User: The target is a phage protein from Tevenvirinae.

Target sequence: MTDITKQELVWITPIEYADRYIVSAANRYFKADGSELIIPCVRHYSREHHHIIDLLLESGQIQSKMAYDLNQGFIDQYSNYWTRKEALIIATNANQIGRHRPKTWPEDELFSEDLY

Starting antibody Fv, numbered sequentially along each chain: VH: EVQLQESGPSLVKPSQTLSLTCSVTGDSVRSNFWSWIRKFPGNKLEYMGYIYSEGDTTYHPSLKSRISITRDTSKNQYYLQLNSVTTEDTATYYCASSNLEVWGAGTTVTVSS VL: DIVLTQSPATLSVTPGDSVSLSCRASQSIGKALHWYQQKSHESPRLLIKYVNELASGIPSRFSGSGSGTDFTLSINSVETEDFGMYFCQQDYEDPLTFGGGTKLEIK

Predicted starting complex, target first:
Amino acid sequence: MTDITKQELVWITPIEYADRYIVSAANRYFKADGSELIIPCVRHYSREHHHIIDLLLESGQIQSKMAYDLNQGFIDQYSNYWTRKEALIIATNANQIGRHRPKTWPEDELFSEDLY
Amino acid sequence: EVQLQESGPSLVKPSQTLSLTCSVTGDSVRSNFWSWIRKFPGNKLEYMGYIYSEGDTTYHPSLKSRISITRDTSKNQYYLQLNSVTTEDTATYYCASSNLEVWGAGTTVTVSS
Amino acid sequence: DIVLTQSPATLSVTPGDSVSLSCRASQSIGKALHWYQQKSHESPRLLIKYVNELASGIPSRFSGSGSGTDFTLSINSVETEDFGMYFCQQDYEDPLTFGGGTKLEIK
């Protein structure tokens, strides 16, 4: 079993995602030592987020303002970080999708507009 | 696999608007960062700007008064518009994804009367 | 704006030589420095990200080093397919910028 997708599907099984829900969008950044810095945001790169990132970059706390690819994601109520695809599964299991508007395109990724 | 392809005119007259389209397959233009880069004669690269998650844009300051990057999520395309071109805008234009890992093939645009 | 200065502008070598290409930033950019190769008639290709992380599919003869303001791309035993342009690029802050490039050519 060398397929990361198959291992991710095992981690997405109902037990692993039971009792979780998505609480916020978040961008994932990296410090100089390679460790993560997860910054919650209203939406990815919303106005308040820009201000925080500017300060963190100026002080050397993060190595780049760019949260590429899988680094634009979400956090759950336990402060765990999830990618858009993973967070969609969590939010679907928690009945957070479709409460105020239909799921936005693309169907296989979570967007903050899908939640609020 | 993510693939990008530029399309648009190869010849534009001075003072006109250059308009290019990037067609994206294998990923969504609604997320991540989507960039326009150009290469001048003489092998100089310029990062023109990019569009990201909420439709926000960031442009190179030298282009800010005449550049626009937009997207159409229903077509999974994003666009470059460069107003008031001069012969100094003659370049090969590339679209590129996120951290510039995937590039389009490039389209050469000549600005000439 | 962060200016990236690459040197030399042109480097003429024989296949089998080992070479180093320099990129210097006008201010500290930590490790937010990336390297690209562009061969004739091709699009740029990512070689190295974050100073020293080899991109997928890039041969191990390529390596990177440096931090802060001084960065180096090294090619151990240049092969004929390595000739072309090499660019550094920073994503530390806006505007994102490229270096002026180094042309690697056959002697």
């Amino acid at each position: 079993m060398t397929d990361i997708t198959k291992q991710e599907l095992v981690w997405i099984t109902p037990i692993e995602y039971a009792d979780r829900y998505i609480v916020s969008a978040a961008n994932r950044y990296f410090k100089a030592d390679g460790s993560e810095l997860i910054i919650p945001c209203v939406r990815h790169y919303s106005r308040e987020h820009h201000h925080i990132i500017d300060l963190l970059l100026e002080s050397g706390q993060i190595q780049s303002k760019m949260a590429y690819d899988l680094n634009q994601g979400f956090i759950d109520q336990y402060s765990n970080y999830w990618t858009r695809k993973e967070a969609l599964i969590i939010a679907t299991n928690a009945n957070q999708i479709g409460r105020h508007r239909p799921k936005t395109w693309p169907e296989d990724e979570l967007f903050s507009e899908d939640l609020y | 696999e993510v693939q990008l392809q530029e399309s648009g005119p190869s010849l534009v007259k001075p003072s006109q608007t250059l308009s290019l389209t990037c067609s994206v397959t294998g990923d969504s233009v609604r997320s991540n960062f989507w960039s326009w880069i150009r290469k001048f004669p003489g092998n100089k690269l310029e990062y023109m700007g990019y569009i990201y998650s909420e439709g926000d844009t960031t442009y190179h300051p030298s282009l800010k008064s005449r550049i626009s990057i937009t997207r159409d999520t229903s077509k999974n395309q994003y666009y470059l518009q460069l107003n008031s071109v001069t012969t100094e805008d003659t370049a090969t234009y590339y679209c590129a994804s996120s951290n510039l890992e995937v590039w389009g093939a490039g389209t050469t645009v000549t600005v000439s009367s | 704006d962060i200016v990236l200065t690459q040197s030399p502008a042109t480097l003429s070598v024989t296949p089998g030589d080992s070479v180093s290409l320099s990129c210097r930033a006008s201010q500290s950019i930590g490790k937010a420095l990336h390297w690209y190769q562009q061969k004739s008639h091709e699009s740029p290709r990512l070689l190295i990200k974050y100073v020293n992380e080899l991109a997928s599919g890039i041969p191990s003869r390529f390596s990177g080093s440096g931090s802060g303001t001084d960065f180096t791309l090294s090619i151990n035993s240049v092969e004929t397919e390595d000739f072309g342009m090499y660019f550094c690029q920073q994503d530390y802050e806006d505007p994102l910028t490229f270096g002026g490039g180094t042309k690697l050519e056959i002697k």

Model: Every structure and binding effect discussed here is computed, not measured.

User: Is light-chain Y92Q/D94W predicted to be a tighter or a looser binder than the starting sequence?

Model: Far looser, by prediction. In the parent sequence, light-chain Tyr92 lies against target Leu57 and Gln63 and hydrogen-bonds to the Leu57 backbone, while light-chain Asp94 forms a salt bridge with target Lys65. The variant has no reliable pose, perhaps because it gives up both the tyrosine's contacts and the charge.

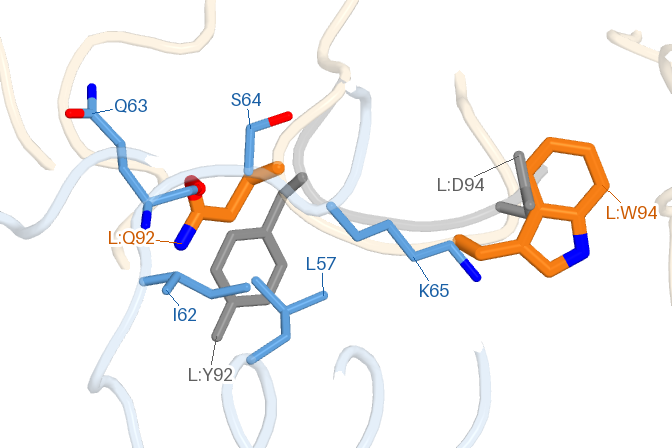
Light-chain Y92Q/D94W near target Leu57, Gln63 and Lys65, with old side chains gray, new ones orange and target residues blue. Only one of the repeated predictions is pictured each time, with dashes for its possible hydrogen bonds; a bond that most other predictions lack is treated as absent in the text.

User: Would the predicted binding of heavy-chain S98Y/light-chain L96S be weaker or stronger?

Model: Much weaker, most likely. Heavy-chain Ser98 sits against target Tyr68 and hydrogen-bonds to Asp69, and light-chain Leu96 grazes target Met66. Tyrosine may crowd that space, but without a trustworthy pose the cause stays open.

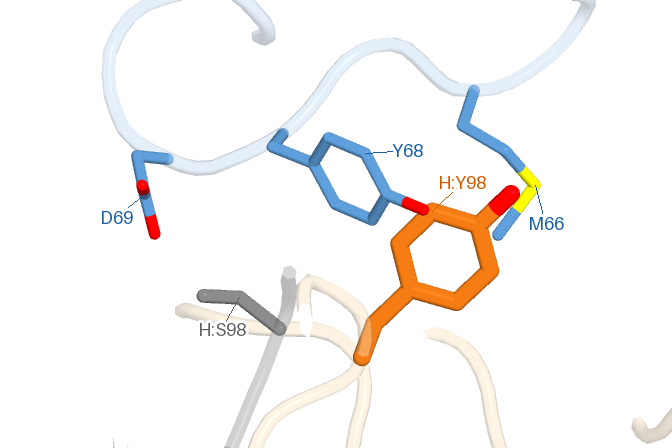
Heavy-chain S98Y, overlaid on the parent pose, near target Met66, Tyr68 and Asp69.

User: Is heavy-chain R30E/F33K predicted to be the better binder?

Model: No, it is predicted to be far worse. In CDR-H1, Arg30 hydrogen-bonds to target Thr104 and the Trp105 backbone and pairs with Glu113, while Phe33 nestles against target Tyr45, Met66 and Tyr68. Reversing one charge and putting another into a hydrophobic patch could both hurt, though the variant's placement is uncertain.

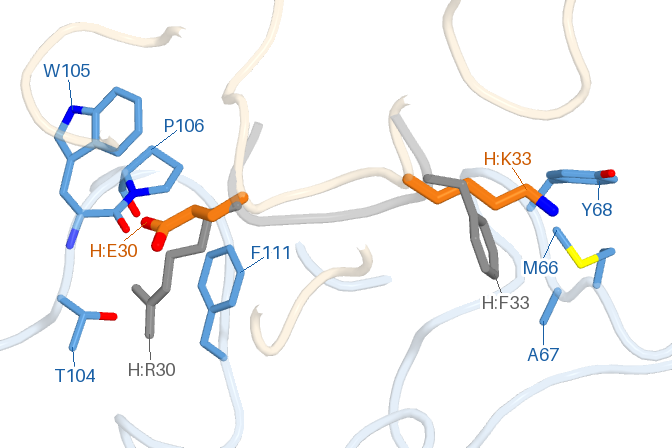
Heavy-chain R30E/F33K, overlaid on the parent pose, near target Met66, Tyr68, Trp105 and Phe111.

User: Is heavy-chain R30E/F33Y modelled as tighter or looser?

Model: Far looser in the prediction, again with no dependable pose. Keeping a ring at heavy-chain 33 brings no rescue. That casts suspicion on the shared R30E, although tyrosine's hydroxyl may carry its own cost.

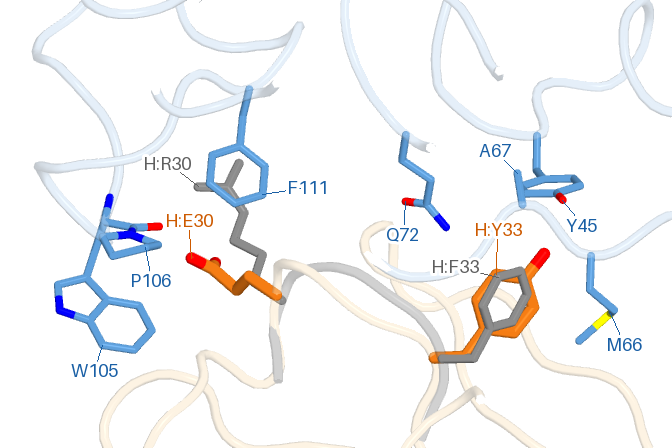
Heavy-chain R30E/F33Y, overlaid on the parent pose, near target Tyr45, Met66, Trp105 and Phe111.

User: Is light-chain G30Y/E93D expected to be weaker or stronger?

Model: Stronger, most likely, and it becomes the parent sequence. Light-chain Gly30 and Glu93 hardly reach the target. Now Tyr30, in CDR-L1, rests on target Gly60, and Asp93, in CDR-L3, meets target Leu57 and forms a salt bridge with Lys65, although light-chain Asp94 stops packing against that lysine. The added surface, the better-placed acid or both could account for the gain.

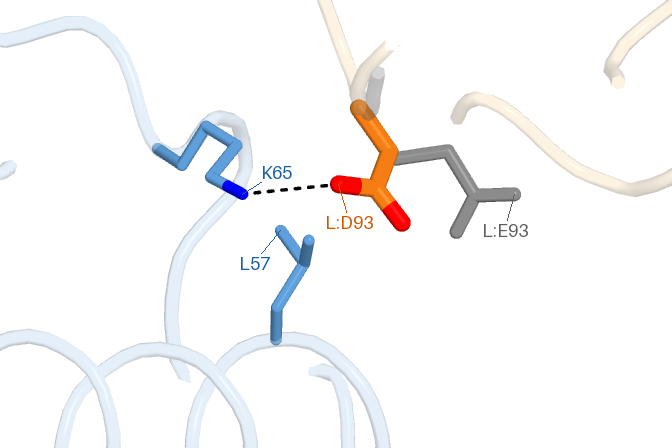
Light-chain E93D beside target Leu57 and Lys65.

User: Does heavy-chain N99D/light-chain K31N improve on that parent sequence?

Model: No, it is predicted to be worse. Heavy-chain Asn99 packs against target Tyr68, whereas Asp99 only brushes it, and heavy-chain Asn32 and Ser98 lose side-chain hydrogen bonds to target Asp69. Light-chain 31 skims target Gln63 either way. The lost bonds may explain the decline, but neither mutation can be singled out.

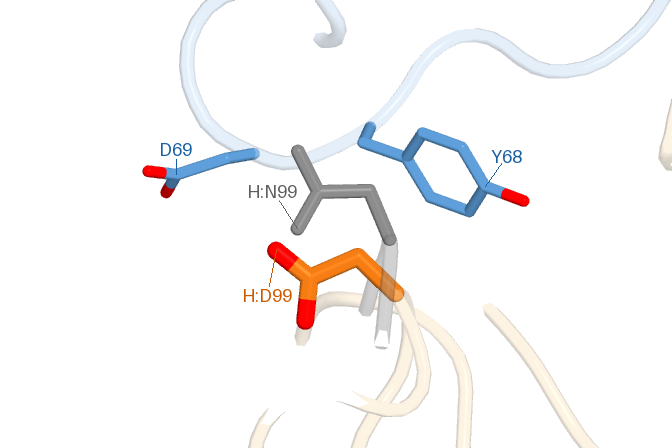
Heavy-chain N99D beside target Tyr68 and Asp69.

User: Is the prediction tighter or looser with light-chain Y30Q/Y92W?

Model: Looser, as modelled. Light-chain Gln30 scarcely reaches target Gly60, where the tyrosine rested. Light-chain Trp92 keeps target Leu57 but loses Gln63 and the hydrogen bonds to the Leu57 and Lys65 backbones. Light-chain Asp93 also leaves target Leu57, suggesting a poorer fit along this edge.

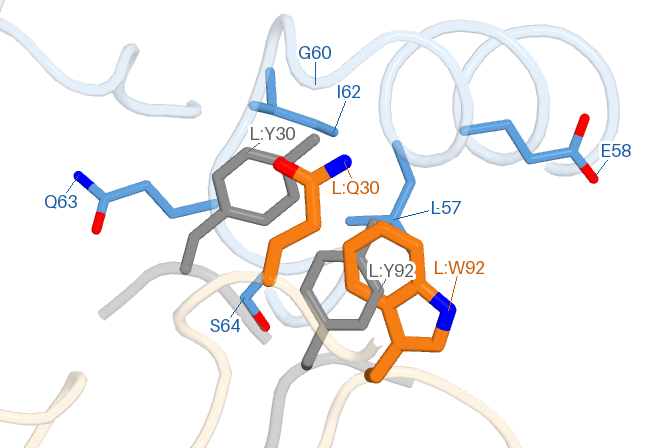
Light-chain Y30Q/Y92W near target Leu57, Gly60 and Gln63.

User: Would heavy-chain R30I/light-chain D91S weaken or strengthen the predicted binding?

Model: It is expected to weaken it greatly, and no convincing pose emerges. Isoleucine cannot supply heavy-chain Arg30's hydrogen bonds or its salt bridge to target Glu113. Light-chain Asp91 lies against target Met66 and hydrogen-bonds to Tyr68, which a shorter serine may not reach.

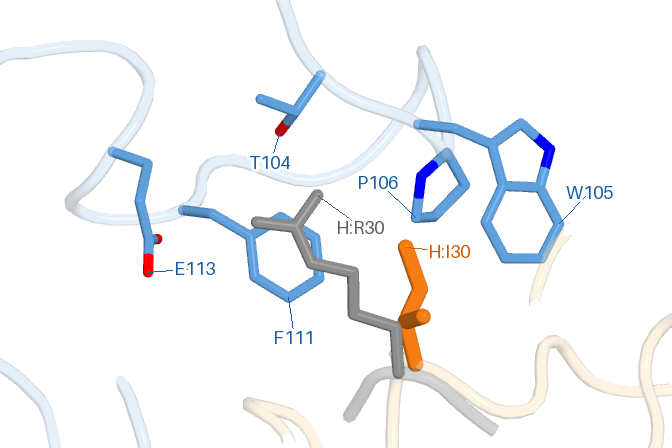
Heavy-chain R30I, overlaid on the parent pose, near target Thr104, Trp105, Phe111 and Glu113.

User: Is heavy-chain S53I/S98M expected to be the better binder?

Model: No, it is predicted to be far worse. Heavy-chain Ser53 and Ser98 hydrogen-bond to the target's His44 backbone and Asp69, respectively. Ile53 instead presses on target Arg84 and Phe111, which heavy-chain Ser31 no longer touches, and Met98 meets target Met66 and Tyr68. The extra hydrophobic bulk seems a poor trade for those polar contacts.

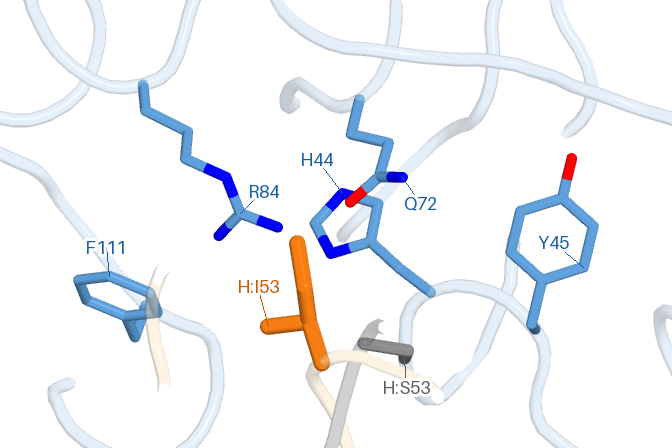
Heavy-chain S53I near target His44, Arg84 and Phe111.

User: Is heavy-chain S31K/S98G modelled as a tighter or a looser design?

Model: Tighter, by prediction, so it is the new parent sequence. Heavy-chain Lys31 keeps serine's contacts with target Arg84 and Phe111 and extends to a salt bridge with Glu109. Heavy-chain Gly98 only grazes target Tyr68, and the side-chain hydrogen bonds from heavy-chain 32 and 98 to target Asp69 disappear. The new charge pair plausibly outweighs that loss, though glycine may help too.

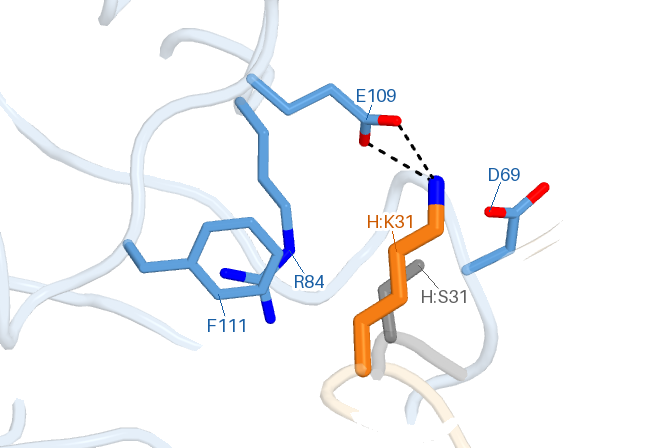
Heavy-chain S31K near target Arg84, Glu109 and Phe111.

User: Would heavy-chain N99D/light-chain Y92M have weaker or stronger predicted binding?

Model: Stronger, most likely, and both mutations join the parent sequence. Light-chain Met92 keeps the packing on target Leu57 and the backbone bond to Lys65. It loses tyrosine's hydrogen bond to the Leu57 backbone, but light-chain Tyr30 takes that over, perhaps given room by the flexible methionine. Heavy-chain Asp99 stays against target Tyr68. N99D also appears in an earlier, less favorable design, so its own effect is unresolved.

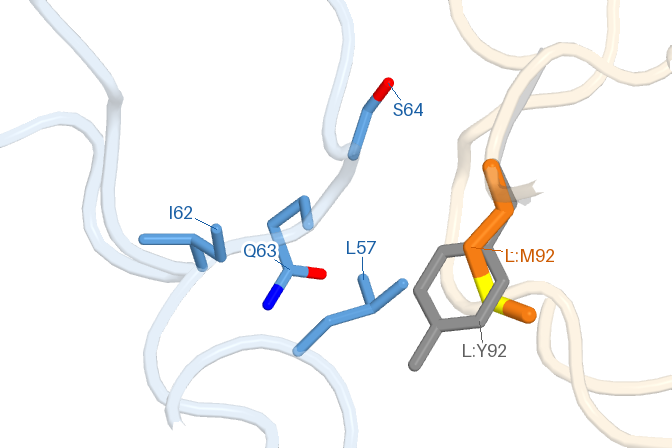
Light-chain Y92M near target Leu57, Gln63 and Ser64.

User: Is heavy-chain S28G/light-chain A32L predicted to do better?

Model: No, the prediction is much worse. Heavy-chain Ser28 lies against target Trp105 and Pro106, but glycine retains only a faint touch on Trp105. Light-chain Leu32 presses on target Gln63 and Ser64, where alanine hardly made contact, and light-chain Tyr30 loses target Leu57 and Gly60. Despite new hydrogen bonds elsewhere, the leucine may be pushing this edge out of place.

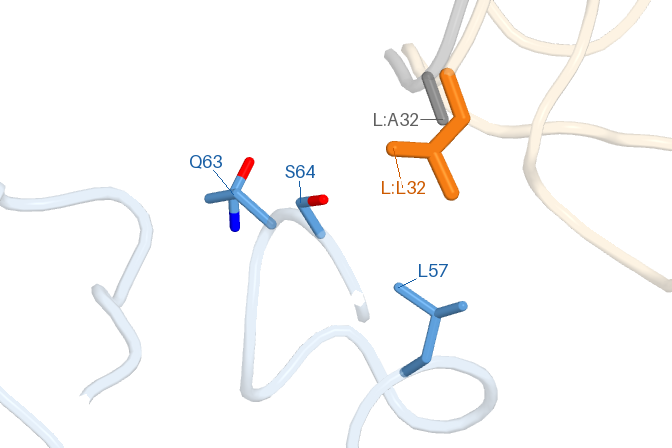
Light-chain A32L near target Leu57, Gln63 and Ser64, with the parent overlaid on the new pose.

User: Does heavy-chain K31R/F33S tighten or loosen the modelled binding?

Model: It loosens it sharply in the prediction. Heavy-chain Arg31 still touches target Glu109 but loses the salt bridge and the packing on Arg84 and Phe111. Heavy-chain Ser33 makes no lasting contact where phenylalanine met target Tyr45, Met66 and Tyr68. New CDR-H2 hydrogen bonds apparently cannot compensate.

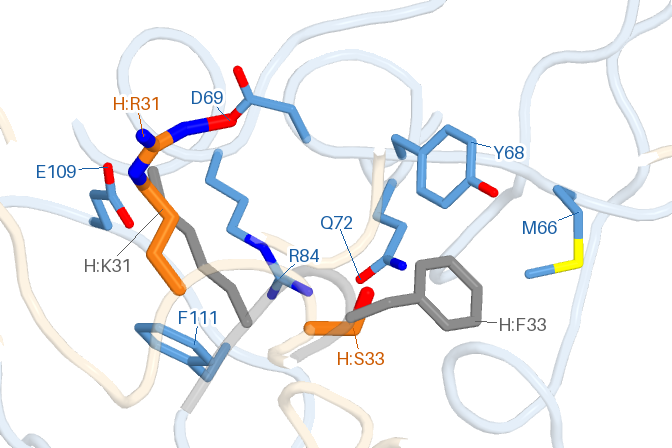
Heavy-chain K31R/F33S near target Met66, Tyr68, Arg84, Glu109 and Phe111.

User: Is heavy-chain R30S/Y50D expected to be weaker or stronger?

Model: Far weaker, most likely, with no credible pose. Heavy-chain Arg30 spans target Thr104, Trp105 and Phe111, and heavy-chain Tyr50 leans on target Met66. Serine is probably too short for the first role, and aspartate too polar for the second.

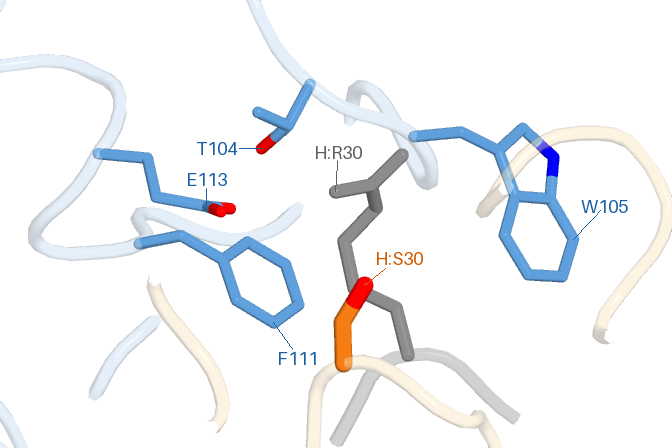
Heavy-chain R30S near target Thr104, Trp105, Phe111 and Glu113.

User: Is light-chain M92E/L96S an improvement?

Model: No, it is predicted to be far worse and cannot be placed with confidence. Glutamate would put a charge where light-chain Met92 covers target Leu57. Light-chain Leu96 only skims target Met66, yet both designs with L96S fare badly, so it might support the antibody's own structure.

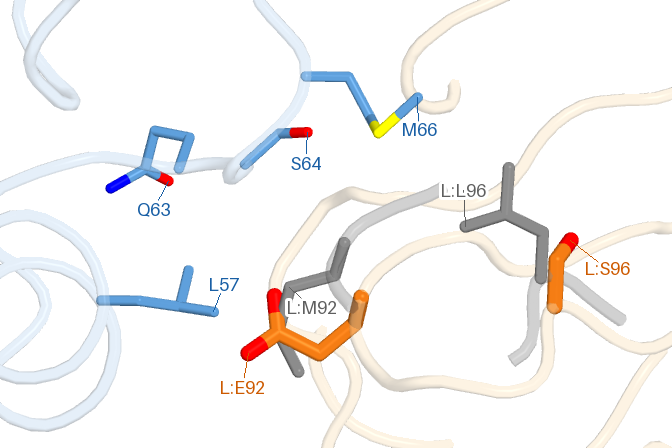
Light-chain M92E/L96S, overlaid on the parent pose, near target Leu57, Gln63 and Met66.

User: Is heavy-chain R30N/light-chain D93N predicted to be tighter or looser?

Model: Much looser, as computed. Heavy-chain Asn30 keeps target Phe111 but loses Thr104 and the Trp105 backbone bond. Light-chain Asn93 keeps target Leu57 but, being neutral, loses the Lys65 salt bridge. Hydrogen bonds from heavy-chain Ser53 and light-chain Tyr30 vanish too, suggesting that both chains lose their grip.

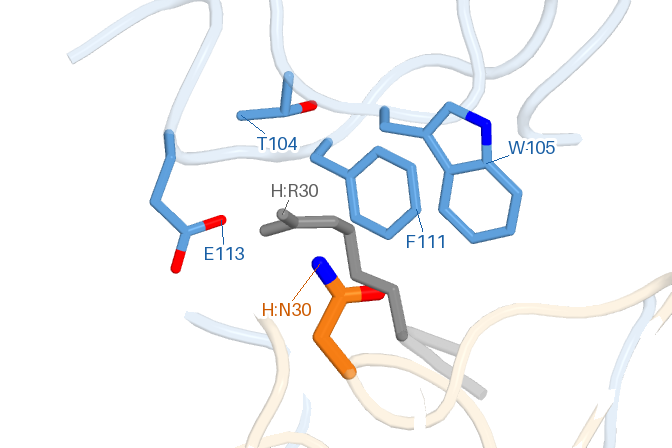
Heavy-chain R30N near target Thr104, Trp105, Phe111 and Glu113.

User: Which design is best overall?

Model: The one carrying heavy-chain S31K/S98G/N99D and light-chain G30Y/Y92M/E93D. It has a confidently modelled interface and is predicted to bind far better than the start.

Its sequence: VH: EVQLQESGPSLVKPSQTLSLTCSVTGDSVRKNFWSWIRKFPGNKLEYMGYIYSEGDTTYHPSLKSRISITRDTSKNQYYLQLNSVTTEDTATYYCASGDLEVWGAGTTVTVSS VL: DIVLTQSPATLSVTPGDSVSLSCRASQSIYKALHWYQQKSHESPRLLIKYVNELASGIPSRFSGSGSGTDFTLSINSVETEDFGMYFCQQDMDDPLTFGGGTKLEIK

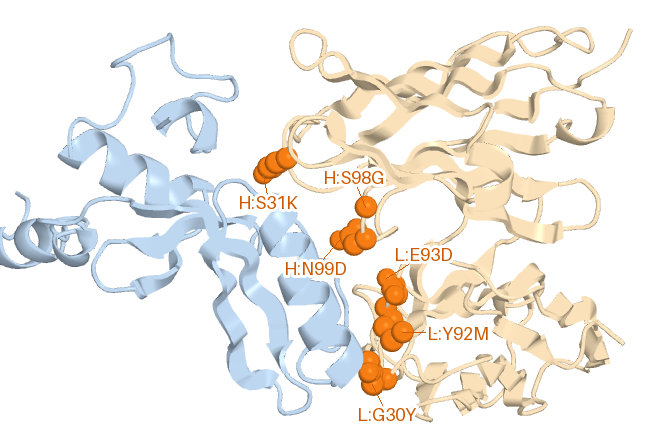
The final complex, with the target pale blue, the antibody pale orange and side chains that differ from the start as orange spheres.

User: What does this target want from a binder?

Model: Because the mutations come in pairs, individual preferences are inferences. On the heavy chain, the predictions favor long, basic side chains in CDR-H1: Arg30 reaching target Thr104, Trp105 and Phe111, and Lys31 pairing with target Glu109. They also favor aromatic cover of target Tyr45, Met66 and Tyr68, supplied by heavy-chain Phe33, Tyr50 and Tyr52, with small residues at heavy-chain 53 and 98.

On the light chain, they favor Tyr30 and a flexible, hydrophobic Met92 around target Leu57, Asp91 hydrogen-bonding to target Tyr68, and acids at 93 and 94 facing target Lys65.

They disfavor designs that replace heavy-chain Arg30 or Phe33, remove those light-chain acids, shrink heavy-chain Ser28 or light-chain Leu96, put charge on the hydrophobic contacts, or add bulk at heavy-chain 53 and 98 or light-chain 32.